# Antibody Fv against an HxlR-type domain protein from Eubacteriales

Target, an HTH HxlR-type domain-containing protein (possibly one domain of it): MKPQTTMTEGFKLIHDIFRLRWIPEIISTIGEGYHGYNEILSQIDFLSNTELNRKLKVLLERNVIDKKESEGYYLNEFGEDLHHIFKHFSDMSDKYLT

Starting antibody Fv, VH then VL: VH: DVKLQESGGGLVQPGGSLKLSCAASGFTFLLYSMSWVRQTPEKRLEWVAYIRAGDDDTYYPDTVKGRFTISRDNAKNTLYLQMNSLKEDTAMYYCARGKGPFPNGRAFAVWGAGTTVTVSS VL: DIQMTQSPSSLSASLGGKVTITCKASQDINKILAWYQHKPGKGPRLLIHYADRLEPGIPSRFSGSGSGRDYSFSISNLEPEDIATYYCLQRFSGATFGGGTKLEIK

Co-folded model of the target and the binder:
């Protein structure tokens, strides 16, 4: 049984992922249905192959995505929750910042 | 309604300077990468500057690198283009926004109507 | 720098007809290519991204195809509102537009 995570620990975990360059864009791109390596690359301006490889490795290590052989990269449950958070920012922006 | 409105164009002498502005509304400006693209009198379209959302990293083609500076003021929802050492830069200047904050699609998706810059002695 | 050669520079076609415009890149651009429509007095309009993916709200009579260095754009069932200049754009490295194709309808 896992100890209950405090608000500060939960915030730090999520912040440590969100602050990495390219990570929000990559998570969102996969969440919008772009699963192949070249599909993901094609959707993010100025993203290099080197950077995409590094960030996919981080996302795999952090258990945000899974690689399905011959199918590409998919968000797991954690990754889907992160993508939902990003979409919620957009909804809040439409409601409060426009 | 998403809107981009360029201003600051005009007549300028060779070697002179000019600063363009682009006022944005109808979307969360700070989340979008922004660009300047120009149309020459010969009707050629040329990208001239790009600024990335988040880290404000900037990119330029060699034709303007060192002379043009893209910047943004997220509090004012305004994009800028500082143009120095003007020469063969006569064009209609457009500001443009990416497709979406995530993903942006590597495209100039939303454009303003443009502002004209004329470099003439 | 990647150069884009767009052909033809102008063309004329009948209503209800079909036209095809091509762009050739100086190197492989991995389908990172867009097509734009530009009418006087307005900013360009994005029609297609990633070589063959229609933007929301763009009629299906617009289409794109291609890979590597060679790309095509077609309009079928031409309508009067299709009078415009069309441009390709590569975004594999930096940004380079093709020279444009002015479409007239007779």
């Amino acid at each position: 049984m896992k100890p209950q995570t405090t608000m500060t620990e939960g915030f730090k975990l999520i912040h440590d992922i969100f602050r990495l360059r390219w990570i929000p864009e990559i998570i969102s791109t996969i969440g919008e249905g772009y699963h192949g390596y070249n599909e993901i690359l094609s959707q993010i301006d100025f993203l290099s192959n080197t950077e995409l490889n590094r960030k996919l490795k981080v996302l795999l290590e952090r258990n945000v995505i899974d690689k399905k052989e011959s199918e590409g990269y998919y968000l797991n449950e954690f990754g889907e929750d992160l993508h939902h958070i990003f979409k919620h920012f957009s909804d809040m922006s439409d409601k409060y910042l426009t | 309604d998403v809107k981009l409105q360029e201003s600051g164009g005009g007549l300028v002498q060779p070697g002179g300077s000019l600063k363009l502005s682009c006022a944005a509304s109808g979307f969360t400006f700070l989340l979008y990468s922004m660009s300047w693209v120009r149309q020459t009198p010969e009707k050629r379209l040329e990208w001239v500057a790009y600024i990335r959302a988040g880290d404000d990293d900037t990119y330029y083609p060699d034709t303007v690198k060192g002379r043009f500076t893209i910047s943004r003021d997220n509090a004012k929802n305004t994009l800028y283009l500082q143009m120095n050492s003007l020469k063969e830069d006569t064009a209609m200047y457009y500001c443009a926004r990416g497709k979406g904050p995530f993903p942006n699609g590597r495209a100039f998706a939303v454009w303003g109507a443009g502002t004209t810059v004329t470099v003439s002695s | 720098d990647i150069q884009m050669t767009q052909s033809p520079s102008s063309l004329s076609a009948s209503l209800g007809g079909k036209v095809t415009i091509t762009c050739k890149a100086s190197q492989d651009i991995n389908k990172i290519l867009a097509w734009y429509q530009h009418k006087p007095g307005k900013g360009p309009r994005l029609l297609i991204h990633y070589a063959d993916r229609l933007e929301p709200g763009i009629p299906s009579r617009f289409s794109g195809s291609g890979s590597g260095r060679d790309y095509s754009f077609s309009i079928s069932n031409l309508e009067p509102e299709d009078i415009a200049t069309y441009y390709c754009l590569q975004r594999f490295s930096g940004a380079t537009f093709g020279g444009g194709t002015k479409l007239e309808i007779k």

## The site

HxlR-type proteins are DNA-binding transcription regulators built around a winged helix-turn-helix fold. Binder residues carry the prefix H: or L: for the heavy or light chain, and residues without a prefix belong to the target. Numbers run sequentially along each chain as shown, not in an antibody numbering scheme.

The antibody sat across helical surface that included E25, S28, T29, E32, N38, E39, L41, S42 and Q43, and the loop residues R21, Y34, I44, D45, F46 and L47. In the starting model, H:W47, H:Y50 and H:Y59 packed against F46, while H:D55 and H:D57 formed salt bridges with R21. CDR-H3 ran along E25, E32 and Q43, with H:R106 bonded to the backbone of L41, I44 and L47. On the light chain, L:R53 paired with E39 and L:R91 with D45.

The structures and the effects described here all come from a prediction model's view of the interface, and no experiment has confirmed any of them. Each design below was compared with the incumbent, the best design up to that point.

## CDR-H1 and the CDR-H3 tip

The first design carried H:T28N/H:G105D. H:T28, in CDR-H1, had packed on S93 and hydrogen-bonded to it, and H:G105, in CDR-H3, had paired backbone to backbone with Q43. The double change was predicted to weaken binding severely, and the starting antibody remained the incumbent. The model gave no dependable placement for either new residue, so there are no new contacts to interpret. A charged side chain where glycine had none may have fitted poorly beside Q43, but the two changes cannot be separated.

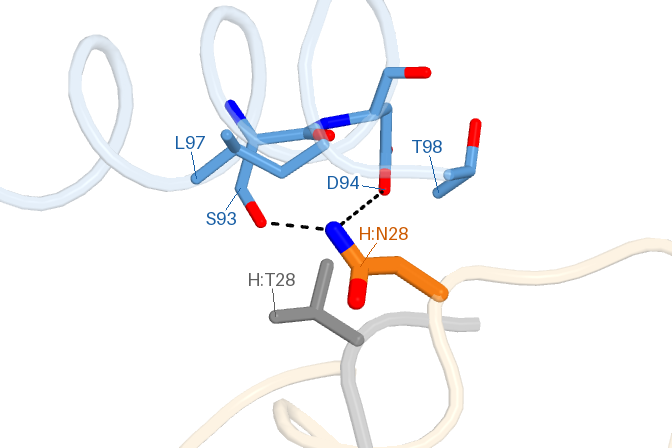
Close-up of H:T28N, with the old side chain in gray, the new one in orange and target residues S93, D94, L97 and T98 in blue. Here and below, any dashes link polar atoms that lie close in one sampled model; the text counts only contacts that most of the models share.

The next design changed one CDR-H1 residue, H:L31R. The leucine had made no steady contact with the target. This change was predicted to strengthen binding, and the design became the incumbent. H:R31 packed on D94 and formed a salt bridge with it, an attraction of opposite charges that probably accounts for much of the gain. Elsewhere, L:Y50 now also packed on N38 and E39, while L:R53 no longer packed on Y34.

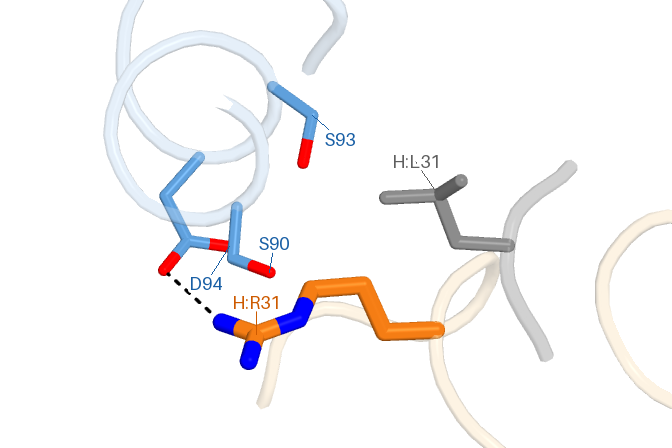
Close-up of H:L31R near target residues S90, S93 and D94.

H:P103K followed, in CDR-H3. The proline had packed on E32, Y34 and Q43. The lysine design underperformed by a wide margin in silico, and the incumbent stayed. No trustworthy position for H:K103 emerged. Although E32 is acidic, a long charged side chain was apparently a poor substitute for a compact, nonpolar one here.

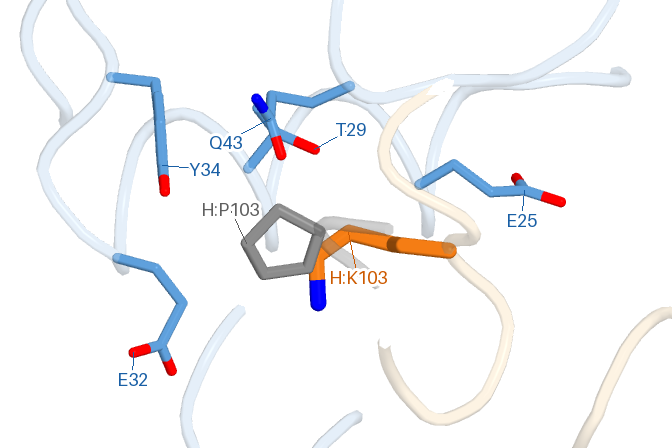
Close-up of H:P103K, with the variant laid onto the earlier design's pose, near target residues E25, T29, E32, Y34 and Q43.

## CDR-H2, CDR-L2 and the flanks of CDR-H3

H:R52K/L:Y50F paired a CDR-H2 change with one in CDR-L2. H:R52 had formed a salt bridge with E25 and packed on W22, but also sat close to the like-charged R21. L:Y50 had packed on N38, E39 and S42. The pair was predicted to be neutral, so neither change was carried forward. H:K52 kept the salt bridge with E25, and L:F50 packed on the same three residues as the tyrosine. Keeping the charge at one position and the aromatic ring at the other may be why so little changed.

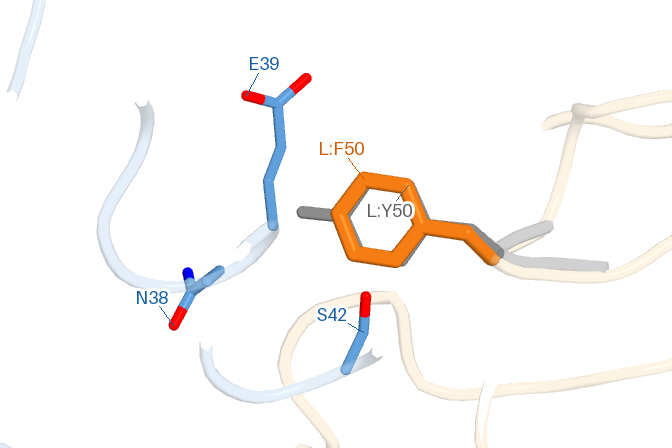
Close-up of L:Y50F near target residues N38, E39 and S42.

In H:F102I/H:N104S, both changes fell in CDR-H3. H:F102 had packed on E25, and H:N104 had paired backbone to backbone with Q43. The design matched the incumbent in silico without displacing it. H:I102 packed on E25, S28 and F86, whereas H:S104 made only marginal contact with Q43 and D45. Gains at one residue may have offset losses at the other, though the contacts do not prove it.

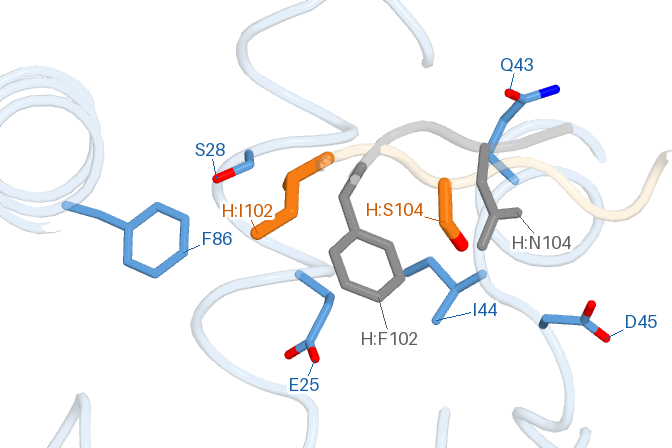
Close-up of H:F102I and H:N104S near target residues E25, S28, Q43, I44, D45 and F86.

H:L30A/L:R53K joined the two outer edges of the interface. H:L30 in CDR-H1 had packed on L97, and L:R53 in CDR-L2 had formed a salt bridge with E39. Predicted binding was essentially unchanged, and the incumbent held. H:A30 had no steady partner, and L:K53 only grazed Y34 and E39. Lysine does keep a positive charge near E39, which may have limited the cost.

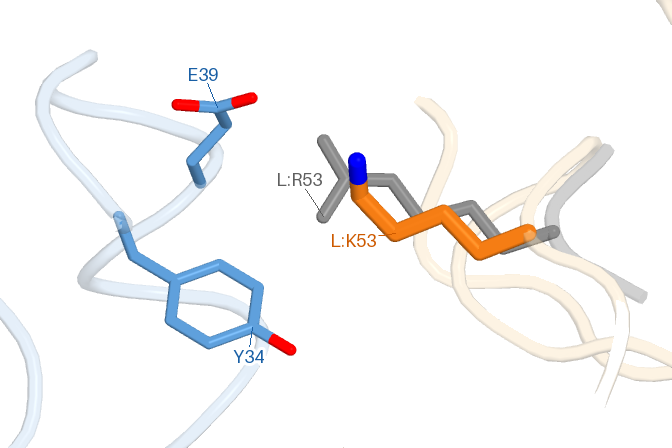
Close-up of L:R53K near target residues Y34 and E39.

## The CDR-H3 tip with CDR-L1

H:G105R/H:R106T altered two neighbors. H:G105 had hydrogen-bonded to Q43 through its backbone. The side chain of H:R106 had reached the backbone of L41, I44 and L47, while packing on S42, I44 and D45. The design was predicted to weaken binding and was dropped. H:R105 packed on E25 and I44 and paired by backbone with D45, and H:T106 bonded only to Q43. H:P103 shifted from Q43 toward E25 and S28, H:F102 gained packing on F86, and H:R31 no longer packed on D94. Threonine is probably too short to replace the arginine's broad set of contacts, though H:G105R may have contributed to the loss.

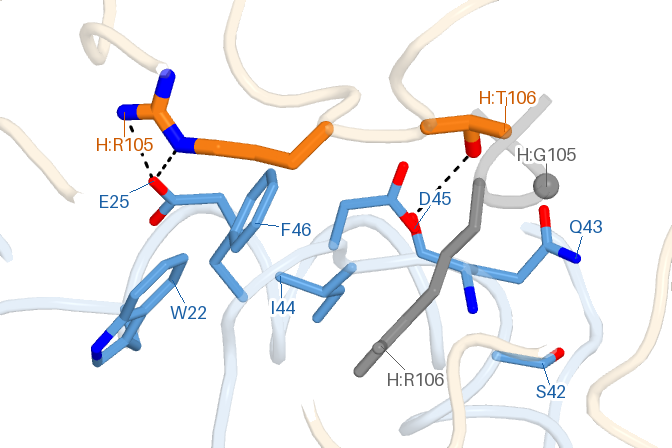
Close-up of H:G105R and H:R106T near target residues W22, E25, S42, Q43, I44, D45 and F46.

H:F102I returned in H:F102I/L:N30Q, this time with a CDR-L1 partner. H:F102 had packed on E25 and L:N30 on N38. The pair outperformed the incumbent in silico and replaced it. H:I102 packed on E25 and I44, L:Q30 hydrogen-bonded to N38 and N49, and H:N104 gained a hydrogen bond to D45. The longer polar side chain at L:30 offers a plausible reason, but the share due to each change is unknown.

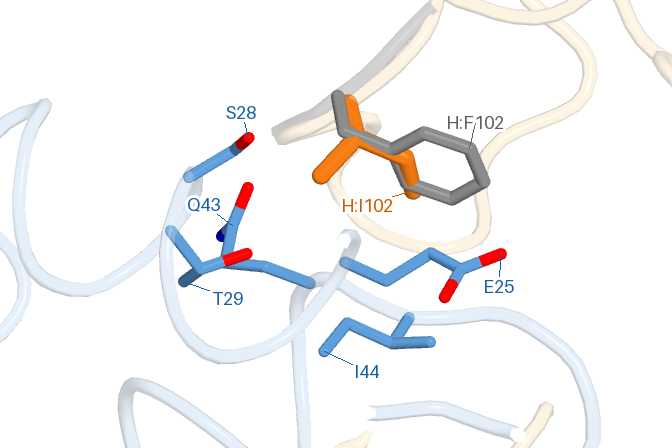
Close-up of H:F102I near target residues E25, S28, T29, Q43 and I44.

Starting from that new incumbent, H:I102Q/H:P103M altered adjacent CDR-H3 residues. H:I102 had packed on E25 and I44, and H:P103 on E32, Y34 and Q43. The design was predicted to be deleterious and was not kept. H:Q102 made only loose contact with E25, S28 and S90, while H:M103 packed on T29, E32 and Y34. Hydrogen bonds from H:Y50 to D45, from the backbone of H:G105 to Q43 and from L:Q30 to N49 were lost, despite some new packing by H:T28, H:N104 and H:R106. Polar glutamine may have been a weak replacement for isoleucine's nonpolar packing, but the methionine could equally have been at fault.

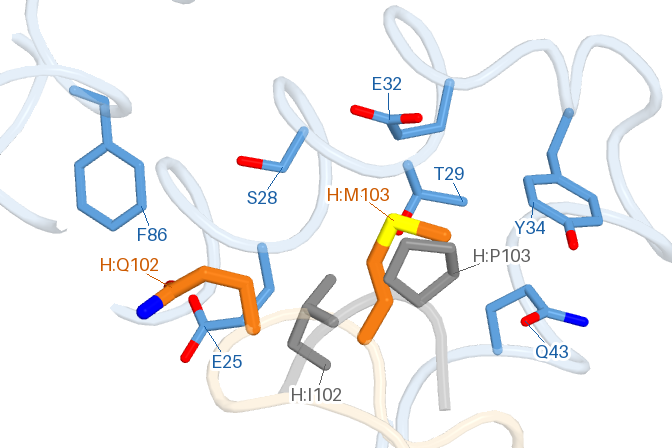
Close-up of H:I102Q and H:P103M near target residues E25, S28, T29, E32, Y34, Q43 and F86.

## CDR-H1 and position H:103

H:R31H tested the CDR-H1 arginine that packed on D94 and formed a salt bridge with it. The change was predicted to be neutral, and the incumbent kept its arginine. H:H31 hydrogen-bonded to S93 and D94. Another polar side chain able to engage D94 seems to have served about as well.

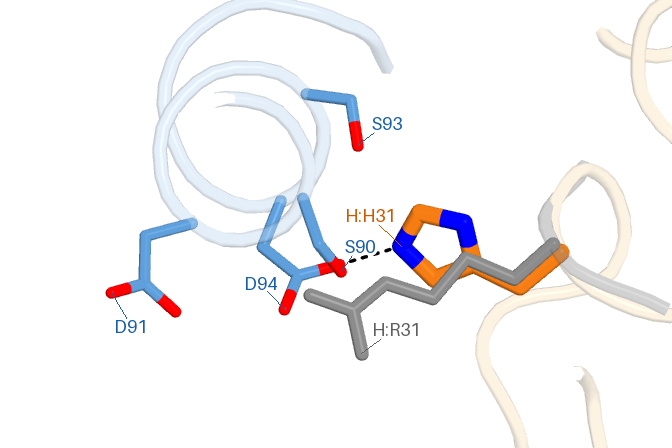
Close-up of H:R31H near target residues S90, D91, S93 and D94.

H:P103F placed a large aromatic residue where proline had packed on E32, Y34 and Q43. It was predicted to weaken binding drastically, and the incumbent stood. H:F103 did pack, on S28, T29, E32 and Y34, but the backbone hydrogen bond from H:G105 to Q43 disappeared, as did those from L:Q30 to N38 and N49. The ring was probably too bulky for the loop to keep its neighboring contacts.

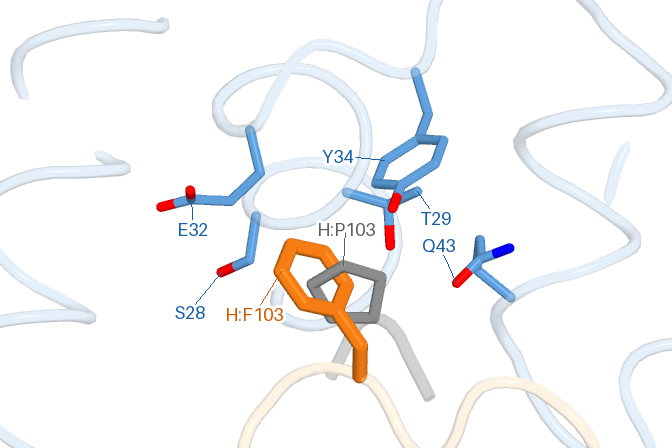
Close-up of H:P103F near target residues S28, T29, E32, Y34 and Q43.

## CDR-H2 facing R21, D45 and F46

H:R52S/L:K31N removed two positive charges. H:R52 had packed on W22 while lying close to R21, and L:K31 had no steady contact. The pair was predicted to be beneficial and became the incumbent. Neither H:S52 nor L:N31 settled against the target, but L:Q30 gained packing on N38 and L:F92 on L41. Relief of the repulsion between H:R52 and R21 is a reasonable inference, although L:K31N was never tried alone.

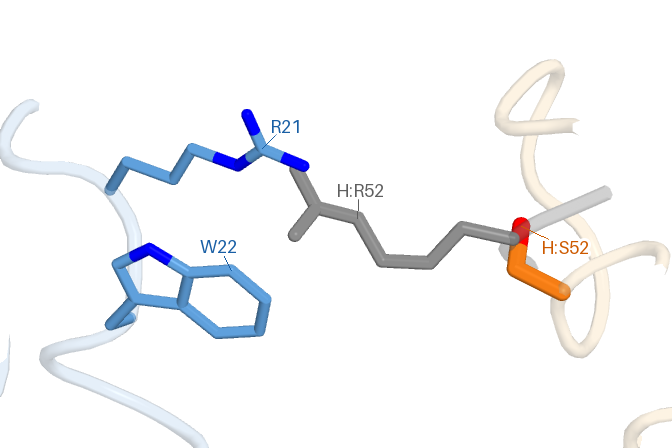
Close-up of H:R52S near target residues R21 and W22.

H:Y50V was a single change at the middle of the CDR-H2 contact. The tyrosine had packed on D45 and F46 and hydrogen-bonded to D45. The valine design underperformed in silico, so the tyrosine was retained. H:V50 still packed on F46 but lost D45 altogether. Valine is smaller and cannot form a side-chain hydrogen bond, which likely explains the drop.

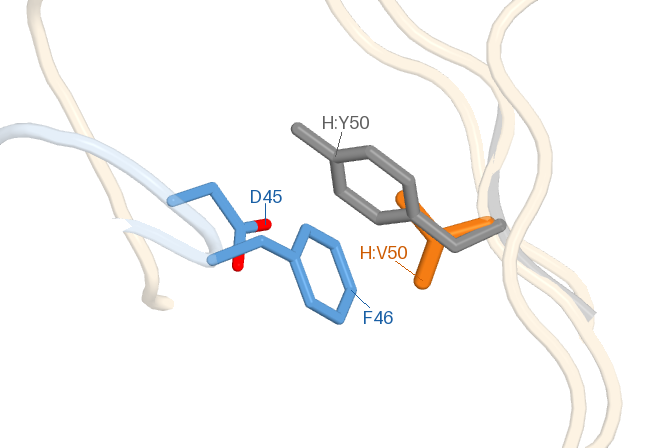
Close-up of H:Y50V near target residues D45 and F46.

H:Y59K/H:G105Q combined CDR-H2 and CDR-H3. H:Y59 had packed on F46 and hydrogen-bonded to R21, and H:G105 had bonded to Q43 through its backbone. Binding was predicted to weaken, leaving the incumbent in place. H:K59 kept F46 but not the bond to R21, H:Q105 packed on Q43 without the backbone bond, and H:Y50 lost its hydrogen bond to D45. Putting lysine near the like-charged R21 was probably unfavorable, though H:G105Q may share the blame.

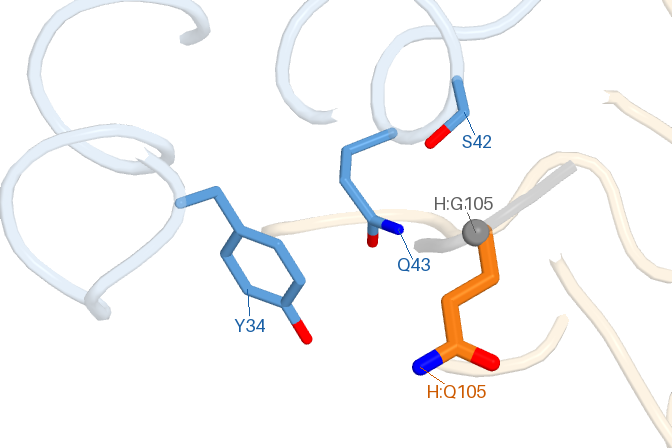
Close-up of H:G105Q near target residues Y34, S42 and Q43.

## CDR-H3 and the light-chain loops

H:I102P/L:Q30Y revisited two positions. H:I102 had packed on E25, and L:Q30 had packed on N38 and hydrogen-bonded to N38 and N49. The design was predicted to strengthen binding and took over as the incumbent. H:P102 packed on E25 and I44, while L:Y30 packed on N38 without the hydrogen bonds. These contacts do not clearly explain the gain, and the two changes were not separated.

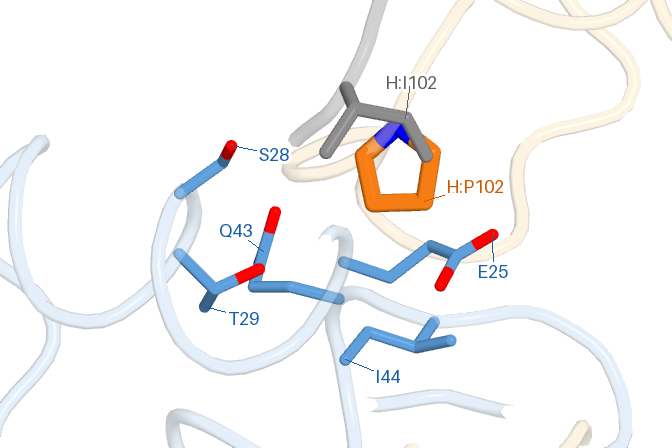
Close-up of H:I102P near target residues E25, S28, T29, Q43 and I44.

H:Y59L/H:P103G cut back two contact residues. H:Y59 had packed on F46 and hydrogen-bonded to R21, and H:P103 had packed on T29, E32, Y34 and Q43. The design was predicted to be strongly deleterious and was set aside. H:L59 kept only F46. H:G103 paired by backbone with D45, H:P102 moved from E25 and I44 to S28 and E32, and the backbone pairing with Q43 passed from H:N104 to H:G105. Glycine has no side chain with which to replace the proline's packing, a likely part of the loss alongside the missing bond to R21.

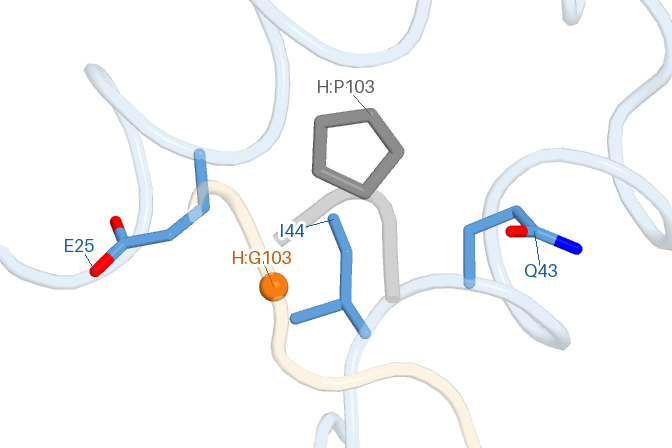
Close-up of H:P103G, with the old binder laid onto the new pose, near target residues E25, Q43 and I44.

L:Y50N/L:R53W changed both main contacts of CDR-L2. L:Y50 had packed on N38, E39 and S42, and L:R53 had formed a salt bridge with E39. Predicted binding fell steeply, and the incumbent was unchanged. L:N50 scarcely reached S42 and Q43, L:W53 packed on Y34, and H:P102 lost I44. Tryptophan has no charge to pair with E39, and asparagine lacks the tyrosine's aromatic surface, so either change could have contributed.

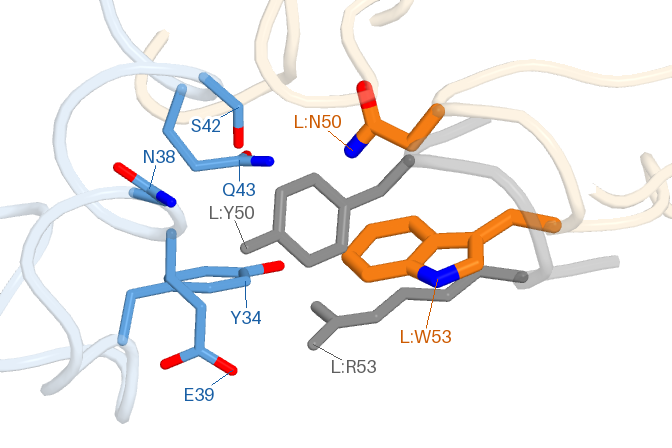
Close-up of L:Y50N and L:R53W near target residues Y34, N38, E39, S42 and Q43.

## The final design

The last incumbent, from H:I102P/L:Q30Y, was the best design overall and was predicted to bind far better than the starting antibody. Relative to that start it carried H:L31R, H:R52S, H:F102P, L:N30Y and L:K31N.

Final antibody Fv, VH then VL: VH: DVKLQESGGGLVQPGGSLKLSCAASGFTFLRYSMSWVRQTPEKRLEWVAYISAGDDDTYYPDTVKGRFTISRDNAKNTLYLQMNSLKEDTAMYYCARGKGPPPNGRAFAVWGAGTTVTVSS VL: DIQMTQSPSSLSASLGGKVTITCKASQDIYNILAWYQHKPGKGPRLLIHYADRLEPGIPSRFSGSGSGRDYSFSISNLEPEDIATYYCLQRFSGATFGGGTKLEIK

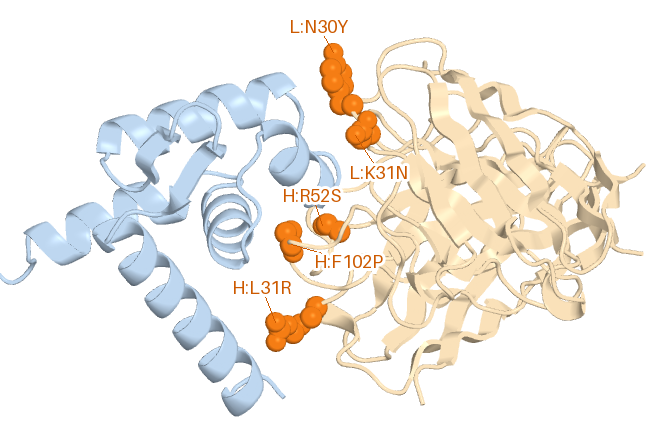
The whole final complex, with the target in pale blue, the binder in pale orange and the side chains that differ from the start as orange spheres.

## What this target wants from a binder

The predictions favored a CDR-H3 that kept H:P103 against T29, E32, Y34 and Q43. Lysine and phenylalanine each failed there alone, and methionine and glycine failed in pairs, so neither charge, bulk nor an absent side chain looked suitable. Next to it, H:102 appeared to accept compact nonpolar residues: isoleucine and proline both appeared in improved designs, though always with a partner change. H:G105 was best left alone, since aspartate, arginine and glutamine all accompanied losses, again only in pairs. H:R106 should probably stay too, given its many contacts, but its one replacement came with H:G105R.

In CDR-H2, the predictions favored tyrosine at H:50 for D45 and F46. Tyrosine at H:59 also looked valuable for R21 and F46, with the caution that lysine and leucine were tried only in pairs. Positive charge near R21 is best avoided: arginine to lysine at H:52 changed little, while serine arrived with an improvement. At H:31, a side chain that can engage D94 was favored, whether arginine or histidine.

On the light chain, an aromatic residue at L:50 and a positive charge at L:53 suited the surface around N38, E39 and S42. Phenylalanine and lysine were tolerated there in separate pairs, whereas losing both features together was costly. L:30 did well as glutamine and then as tyrosine, but its own contribution remains unresolved.